Designing a nanobody against the bacterial phosphocarrier protein HPr

Target, HPr: MSHKQSELSKDVFIINELGLHARSAAKIAEIAVKARDQVWITKNNDETVDAKSIIDMLTLGCSKGTKITIEIESDSDIKIFNKIVHLVENGFGE

Starting nanobody (both chains are numbered sequentially): EVQLVESGGGVVQPGGSLRLSCAASGFSISDYIMYWYRQAAGIERELIASIRSSGTTNYVDSVKGRFTISRDNSENTMYLQMNSLRAEDTGLYYCAKLVPIWYNPFTGSGRYKNVWGQGTLVTVSS

Predicted structure:
Amino acid sequence: MSHKQSELSKDVFIINELGLHARSAAKIAEIAVKARDQVWITKNNDETVDAKSIIDMLTLGCSKGTKITIEIESDSDIKIFNKIVHLVENGFGE
Amino acid sequence: EVQLVESGGGVVQPGGSLRLSCAASGFSISDYIMYWYRQAAGIERELIASIRSSGTTNYVDSVKGRFTISRDNSENTMYLQMNSLRAEDTGLYYCAKLVPIWYNPFTGSGRYKNVWGQGTLVTVSS
């Protein structure tokens, strides 16, 4: 099995109508808490929070159309990173 | 006080090379993720490269294979080697570091923002 150098940071857009709200933030946090190190979410290249915290994500205020950047501290969390990116790109299944 | 000072920008022809520097003070660059962003006229800043405390690097697709981020921890300076420059690489280049706006050590909750340098201008023109 070869180890591929992978993307550790990606810009994604919030596409669901309710945005990053209690349920969608909880879905991110459920995945992020499995990470070894920090999972960062940044709003519009501005303020950043740890995706393990539902409350911190809610206070960030990401509505539909907001650009967020998802980034992992350690490349050991690449699978976690990819799951979260996929979740956001699919509008949290909402 | 966290301070970042970019330098090394200039005017080059397409296909040319430049090496940017980011001199840091108020913290040790070896302990944190460090970032390079760029901003073309009329566009918001975009992340182009980062280096983690472990030394692991990350690049956006548009610069992969052409740009190399590195650091000299003894000089507390980060570098961006830019090769095979293109007209679309023209812009203001910034280094950045996350700093807390606030942080609660009891809960681990916090909010962070980048501290930026003043930027260094790179112009790629024939």

All structures and outcomes here are computed predictions that have not been verified by measurement.

The first mutant is T56L+R111H. Binder T56 in CDR2 grazes target L8 and D75, while R111 in CDR3 forms a salt bridge with target E47 and contacts T59 and L60. Is the mutant predicted to bind better?

Result: Yes, better, and it becomes the parent sequence. L56 packs against target L8, S74 and D75. H111 hydrogen-bonds to target E47 and T59 and adds packing against V49 and D56. Closer packing may outweigh the lost salt bridge, though either mutation could be responsible.

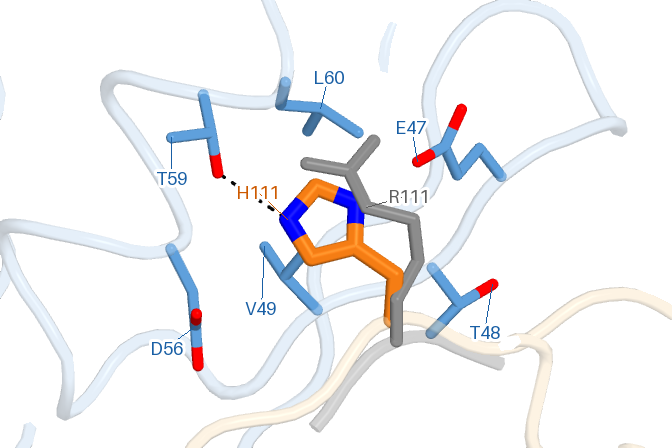
R111H, with the old side chain gray, the new one orange, and target residues including E47, D56 and T59 blue. Here and below, any dashes link polar atoms that lie close in one sampled model; the description keeps to bonds found in a majority of the models.

Binder Y112 in CDR3 rests against target W40 and T48, and its backbone hydrogen-bonds to that of T48. Is predicted binding enhanced by Y112Q?

Result: No, greatly diminished. The mutant cannot be placed reliably on the target. The aromatic ring may help hold the two backbones together in a way that flexible glutamine cannot.

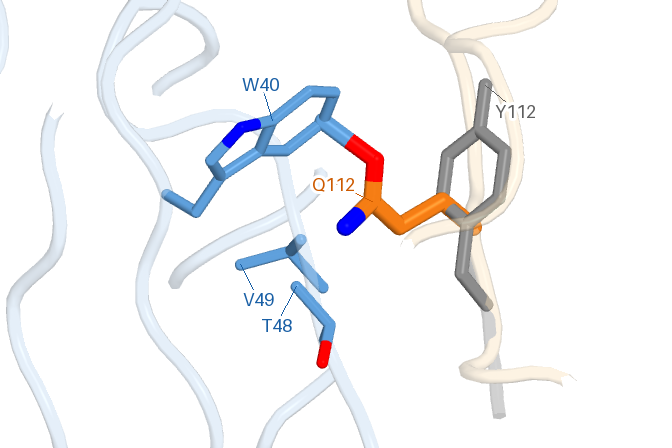
Y112Q beside target W40, T48 and V49.

Binder I33 in CDR1 packs against target E73, and N114 in CDR3 just reaches target D46. What would you expect I33G+N114H to do to binding strength?

Result: Probably weaken it greatly. G33 has no lasting contact, and H114 only brushes target T42, N45, D46 and T48. Glycine's lost packing and added flexibility are plausible causes, but the histidine may contribute too.

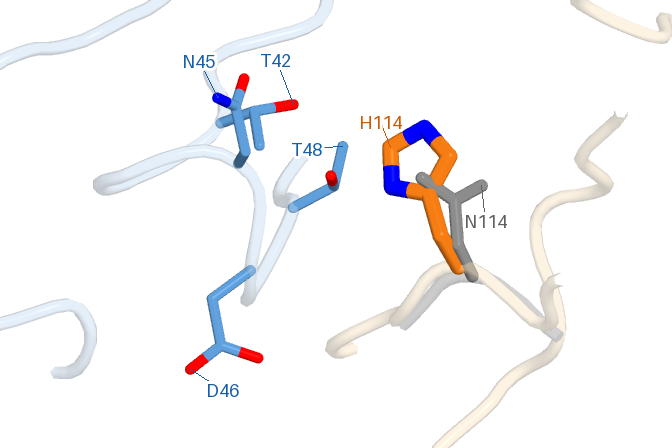
N114H near target T42, N45, D46 and T48.

In CDR3, binder S109 and the backbone of G110 hydrogen-bond to target D56, while H111 bonds to target E47 and T59. Is S109R+G110R+H111Y predicted to bind at least as well as the parent sequence?

Result: No, it falls far short. No dependable binding arrangement emerges. Three bulky replacements in a row may disrupt the loop's hydrogen bonds, even though arginine's charge would seem to suit this acidic patch.

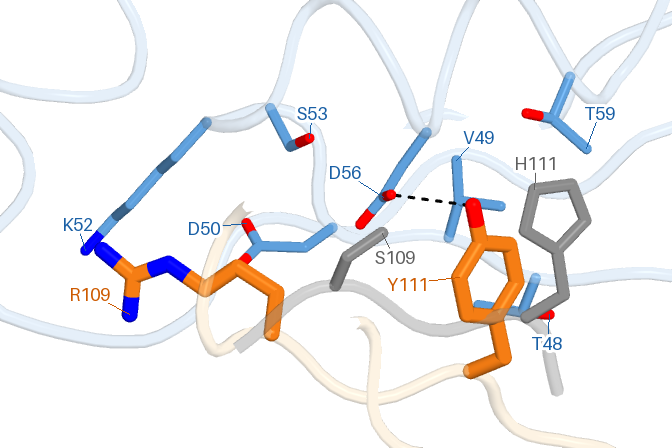
H111Y and S109R with target V49, D50, S53, D56 and T59.

Binder R52 in CDR2 forms a salt bridge with target E71 and hydrogen-bonds to the backbone of I72 and E73. Binder L56 lies against target L8, S74 and D75, and I101 in CDR3 against target E47. Is R52N+L56F+I101V tolerated without loss of predicted affinity?

Result: No, much of the predicted affinity is lost. Neither N52 nor F56 keeps a steady contact, and V101 only skims target E47. The nanobody shifts, and its Y35 lets go of target E71. Asparagine lacks arginine's reach and charge, a likely cause that this mutant does not isolate.

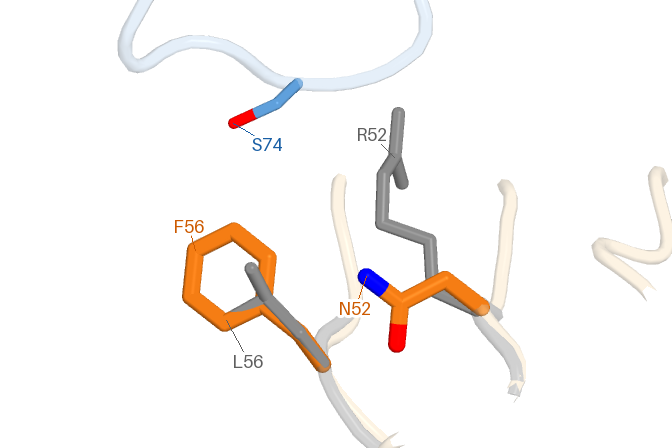
R52N and L56F near target S74, with the parent overlaid on the mutant's pose.

The next mutant is S53E+L56Y+H111Y. Binder S53 in CDR2 lightly touches target E73, L56 covers target L8, S74 and D75, and H111 bonds to target E47 and T59. Is it predicted to bind better?

Result: No, far worse, and its position on the target is uncertain. The new glutamate may be repelled by target E73, or either tyrosine may fit poorly.

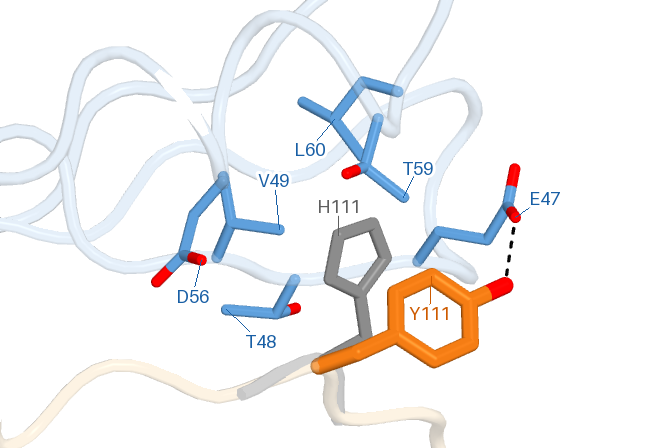
H111Y among target E47, V49, D56, T59 and L60.

Binder S50 in CDR2 makes only glancing contact with target E71. Does S50R enhance modelled binding?

Result: No, it is greatly diminished. R50 forms salt bridges with target D37 and E73, but the nanobody moves: its Y35 loses target E71, and its R52 leaves target L8. The long side chain seems to fit only at the expense of more valuable contacts.

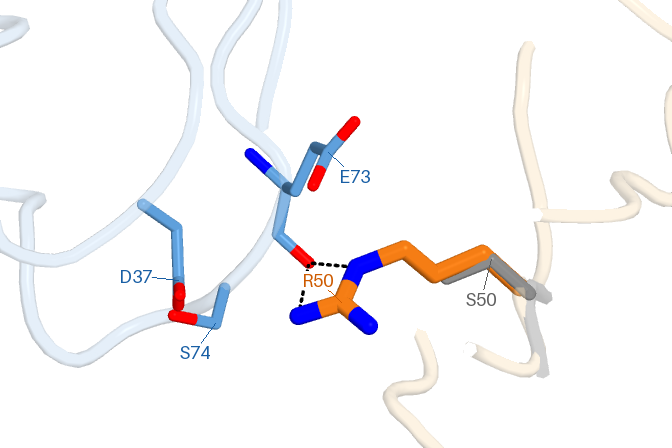
S50R with target D37, E73 and S74, the parent overlaid on the mutant's pose.

Binder S50 and S53 lie just within reach of target E71 and E73, respectively. What, if anything, would you expect S50E+S53G to do to binding?

Result: Probably weaken it greatly. No trustworthy pose is found. Repulsion between the new glutamate and target E71 is a reasonable guess, and glycine may also loosen CDR2.

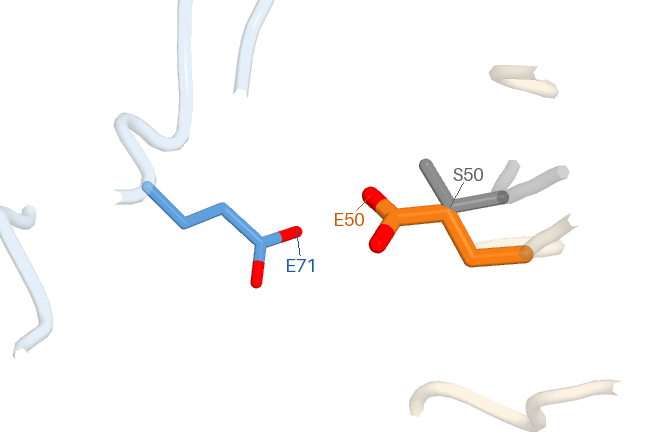
S50E beside target E71.

I33Y+Y112T changes the binder's I33, which meets target E73, and its Y112, which lies on target W40 and T48. The bar is to match the parent sequence. Is this mutant predicted to clear it?

Result: No, it falls far short, with no clear placement on the target. As with Y112Q, removing the ring may be costly, although added bulk at binder position 33 could also matter.

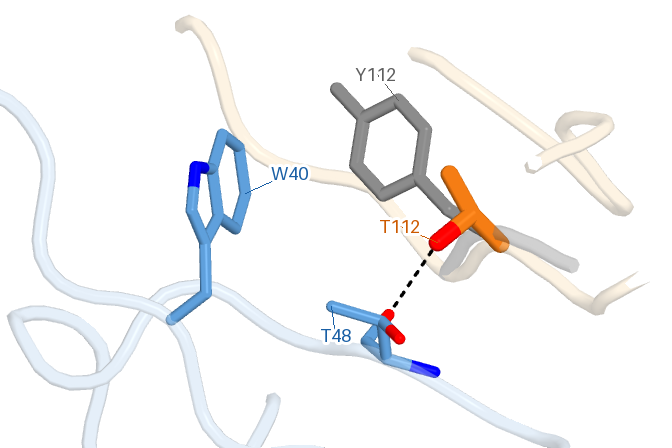
Y112T beside target W40 and T48.

Binder N58 in CDR2 packs against target L8 and hydrogen-bonds to its backbone. Is N58D tolerated without loss of predicted affinity?

Result: Yes, and predicted affinity even improves, so N58D joins the parent sequence. D58 keeps those contacts and adds hydrogen bonds to target S6 and the backbone of E7. Aspartate is similar in size to asparagine but a stronger hydrogen-bond acceptor, which apparently outweighs the nearby negative charge of target E7.

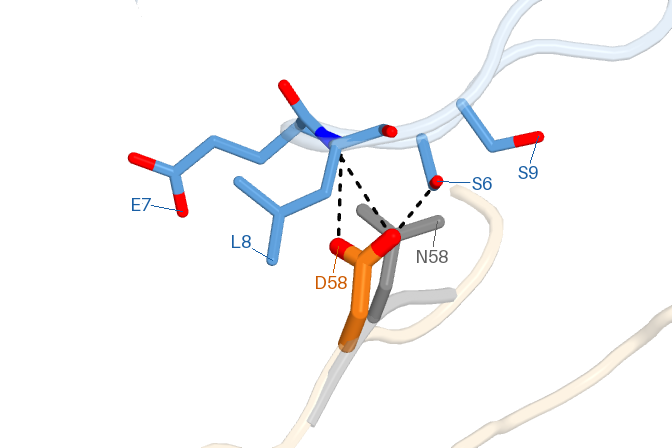
N58D with target S6, E7, L8 and S9.

Binder I101 leans on target E47. Is the nanobody predicted to bind better with I101H?

Result: No, far worse. The modelled complex is too uncertain to show new contacts. A polar ring may fit badly where the branched, nonpolar isoleucine sits.

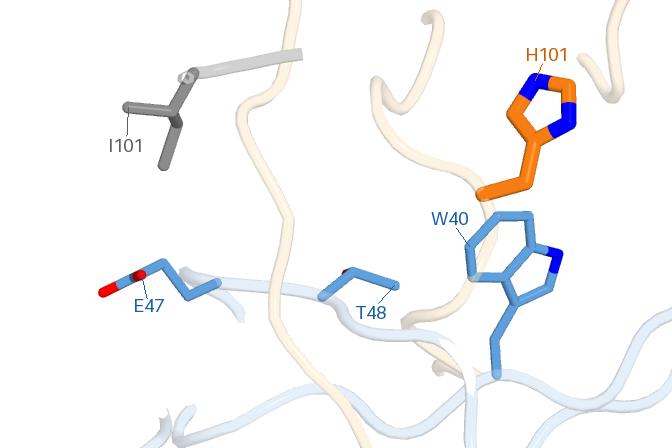
I101H laid onto the parent's pose, near target W40, E47 and T48.

Binder Y32 in CDR1 and P100 in CDR3 have no persistent contact with the target. Is computed binding enhanced by Y32H+P100V?

Result: No, diminished. Neither new residue engages the target, so contacts do not explain the loss. An effect on loop shape is possible.

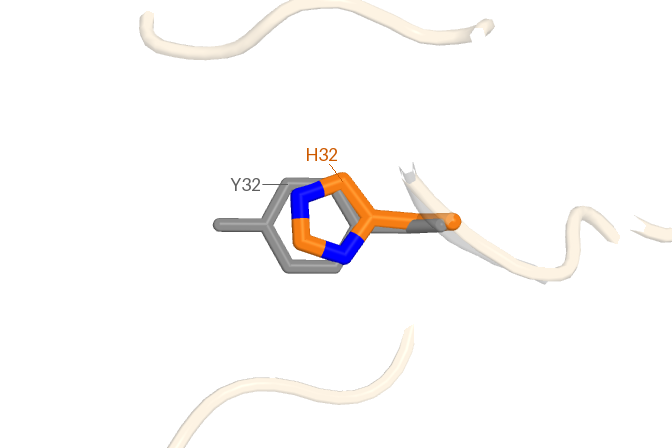
Y32H, with no target residue close enough to draw.

In CDR3, binder F106 makes no steady contact, while S109 and the G110 backbone hydrogen-bond to target D56. What would you expect F106Y+S109Y+G110P to do to binding strength?

Result: Probably strengthen it, and all three mutations enter the parent sequence. Y109 packs against target D50 and S53, P110 grazes target T48 and V49, and Y106 remains unengaged. Binder N104 now hydrogen-bonds to target D56, and binder I33 meets target W40. In exchange, binder L56 leaves target S74, I101 leaves target E47, and H111 loses its bond to target T59. Proline may stiffen the loop in a useful shape while Y109 adds surface, but their contributions cannot be separated.

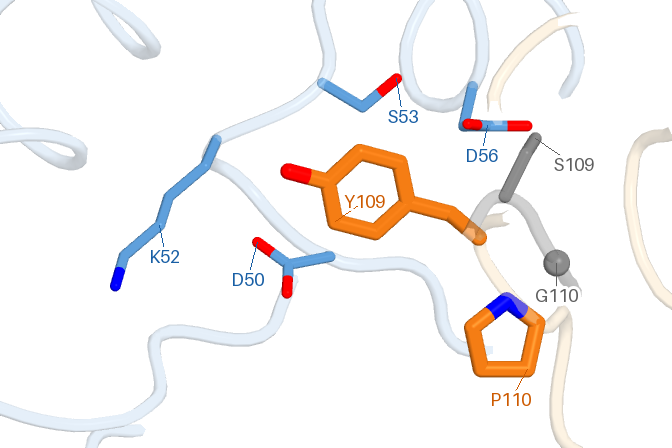
S109Y and G110P with target D50, K52, S53 and D56.

Binder L98 in CDR3 rests on target T48. Is L98A expected to bind at least as well as the parent sequence?

Result: Yes, it roughly matches it, and the parent sequence keeps L98. Alanine loses the contact, while binder K113 gains packing against target E47. The leucine contact appears to be minor or easily offset.

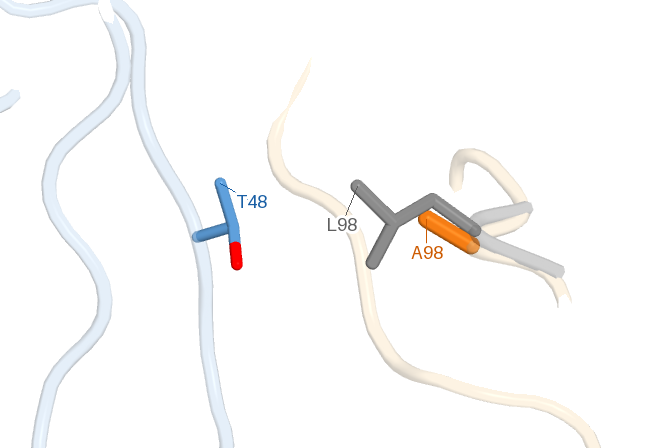
L98A beside target T48.

In the current parent sequence, Y112 still packs against target T48 and pairs with its backbone. Is Y112T alone tolerated without loss of predicted affinity?

Result: No, predicted affinity drops sharply. T112 only brushes target D46 and T48, and the backbone bond is gone. The pose shifts, costing binder I33 its packing with target W40 and binder N104 its packing with target D56. Tyrosine seems to help position the wider interface.

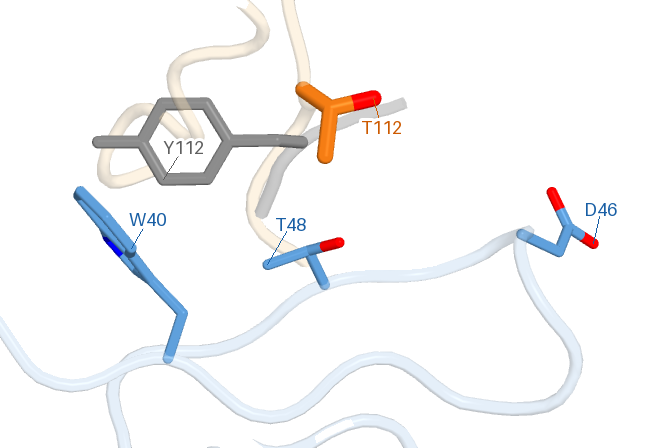
Y112T with target W40, D46 and T48.

Y35R+Y112S replaces the same tyrosine along with binder Y35 in CDR1, which packs against and hydrogen-bonds to target E71. Is this mutant predicted to bind better?

Result: No, worse. R35 forms a salt bridge with target E71, and S112 keeps the backbone bond to target T48, so that bond does not strictly need a ring. Both positions lose their packing, however, which probably explains the decline.

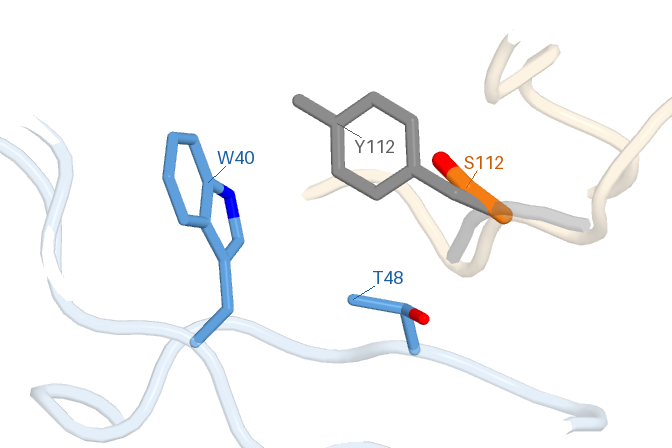
Y112S beside target W40 and T48.

Binder H111 now hydrogen-bonds to target E47 and D56 and packs against both, as well as V49. Is predicted binding enhanced by H111R, which restores the starting residue?

Result: No, diminished. Arginine regains the salt bridge to target E47 and a hydrogen bond to T59, but loses D56. Binder N104 also stops packing against target D56, as does binder T107 against target I55 and D56. The more compact histidine probably lets the rest of this loop sit closer.

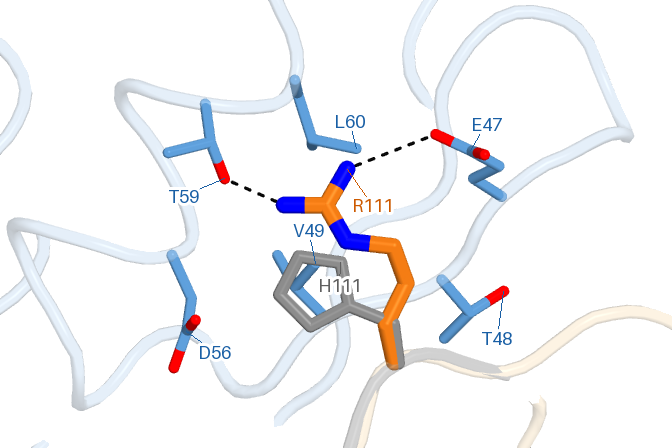
H111R among target E47, V49, D56 and T59.

Binder L98 touches target T48, Y109 lies on target D50 and S53, and H111 bonds to target E47 and D56. What would you expect L98E+Y109S+H111R to do to binding?

Result: Probably weaken it greatly. E98 hydrogen-bonds to target T48 but sits near the like charge of target E71. S109 retains only faint contacts, R111 pairs with target E47, and binder T107 again loses its packing. The drop exceeds that of H111R alone, suggesting a further cost from repulsion, the missing ring, or both.

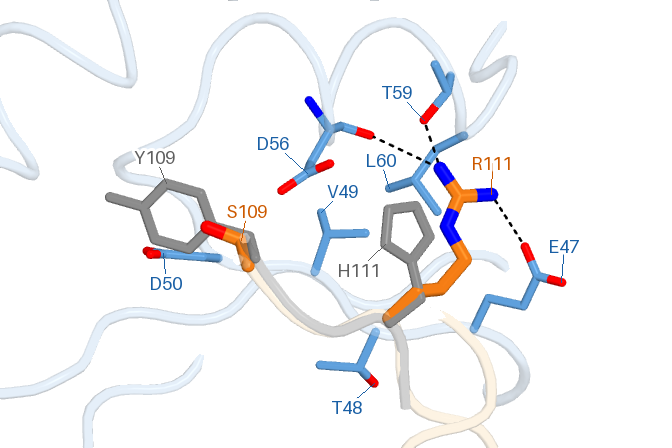
H111R and Y109S with target E47, V49, D50, D56 and T59.

The best design carries T56L+N58D+F106Y+S109Y+G110P+R111H. It is predicted to bind far better than the starting nanobody, and its interface is modelled with confidence.

Final sequence: EVQLVESGGGVVQPGGSLRLSCAASGFSISDYIMYWYRQAAGIERELIASIRSSGLTDYVDSVKGRFTISRDNSENTMYLQMNSLRAEDTGLYYCAKLVPIWYNPYTGYPHYKNVWGQGTLVTVSS

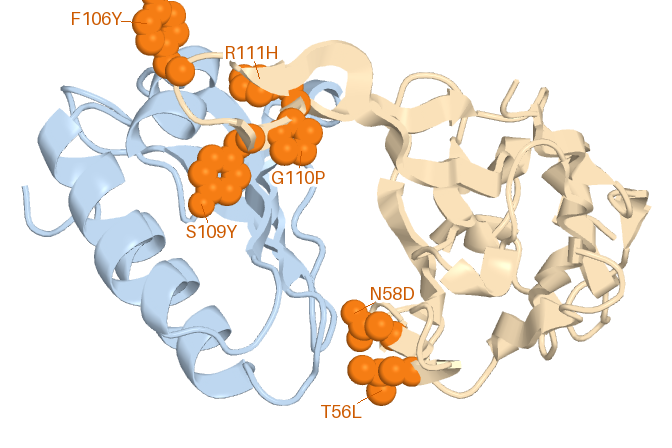
The final complex, with the target pale blue, the binder pale orange and side chains that differ from the start as orange spheres.

The predictions favor a binder that holds two parts of this target. Around target S6 to L8 and E71 to D75, they favor a long, positive R52 and an aromatic, hydrogen-bonding Y35 on the binder, both meeting target E71. Beside them, binder D58 accepts hydrogen bonds from the target's loop, and L56 supplies nonpolar packing. Along target D46 to D56, they favor an aromatic Y112 paired with the target's strand and a compact, polar H111, supported by binder Y109 and P110 and the polar contacts of N104, T107 and K113. Isoleucine is worth keeping at binder position 101, and probably at 33, while position 98 tolerates alanine.

The predictions disfavor small or flexible polar residues at binder position 112, arginine at 50 and histidine at 101. Mutants that put glutamate near target E71 or E73 also fare badly, though each carries other mutations. On this acidic surface, an added salt bridge is not predicted to help when it displaces existing packing and hydrogen bonds.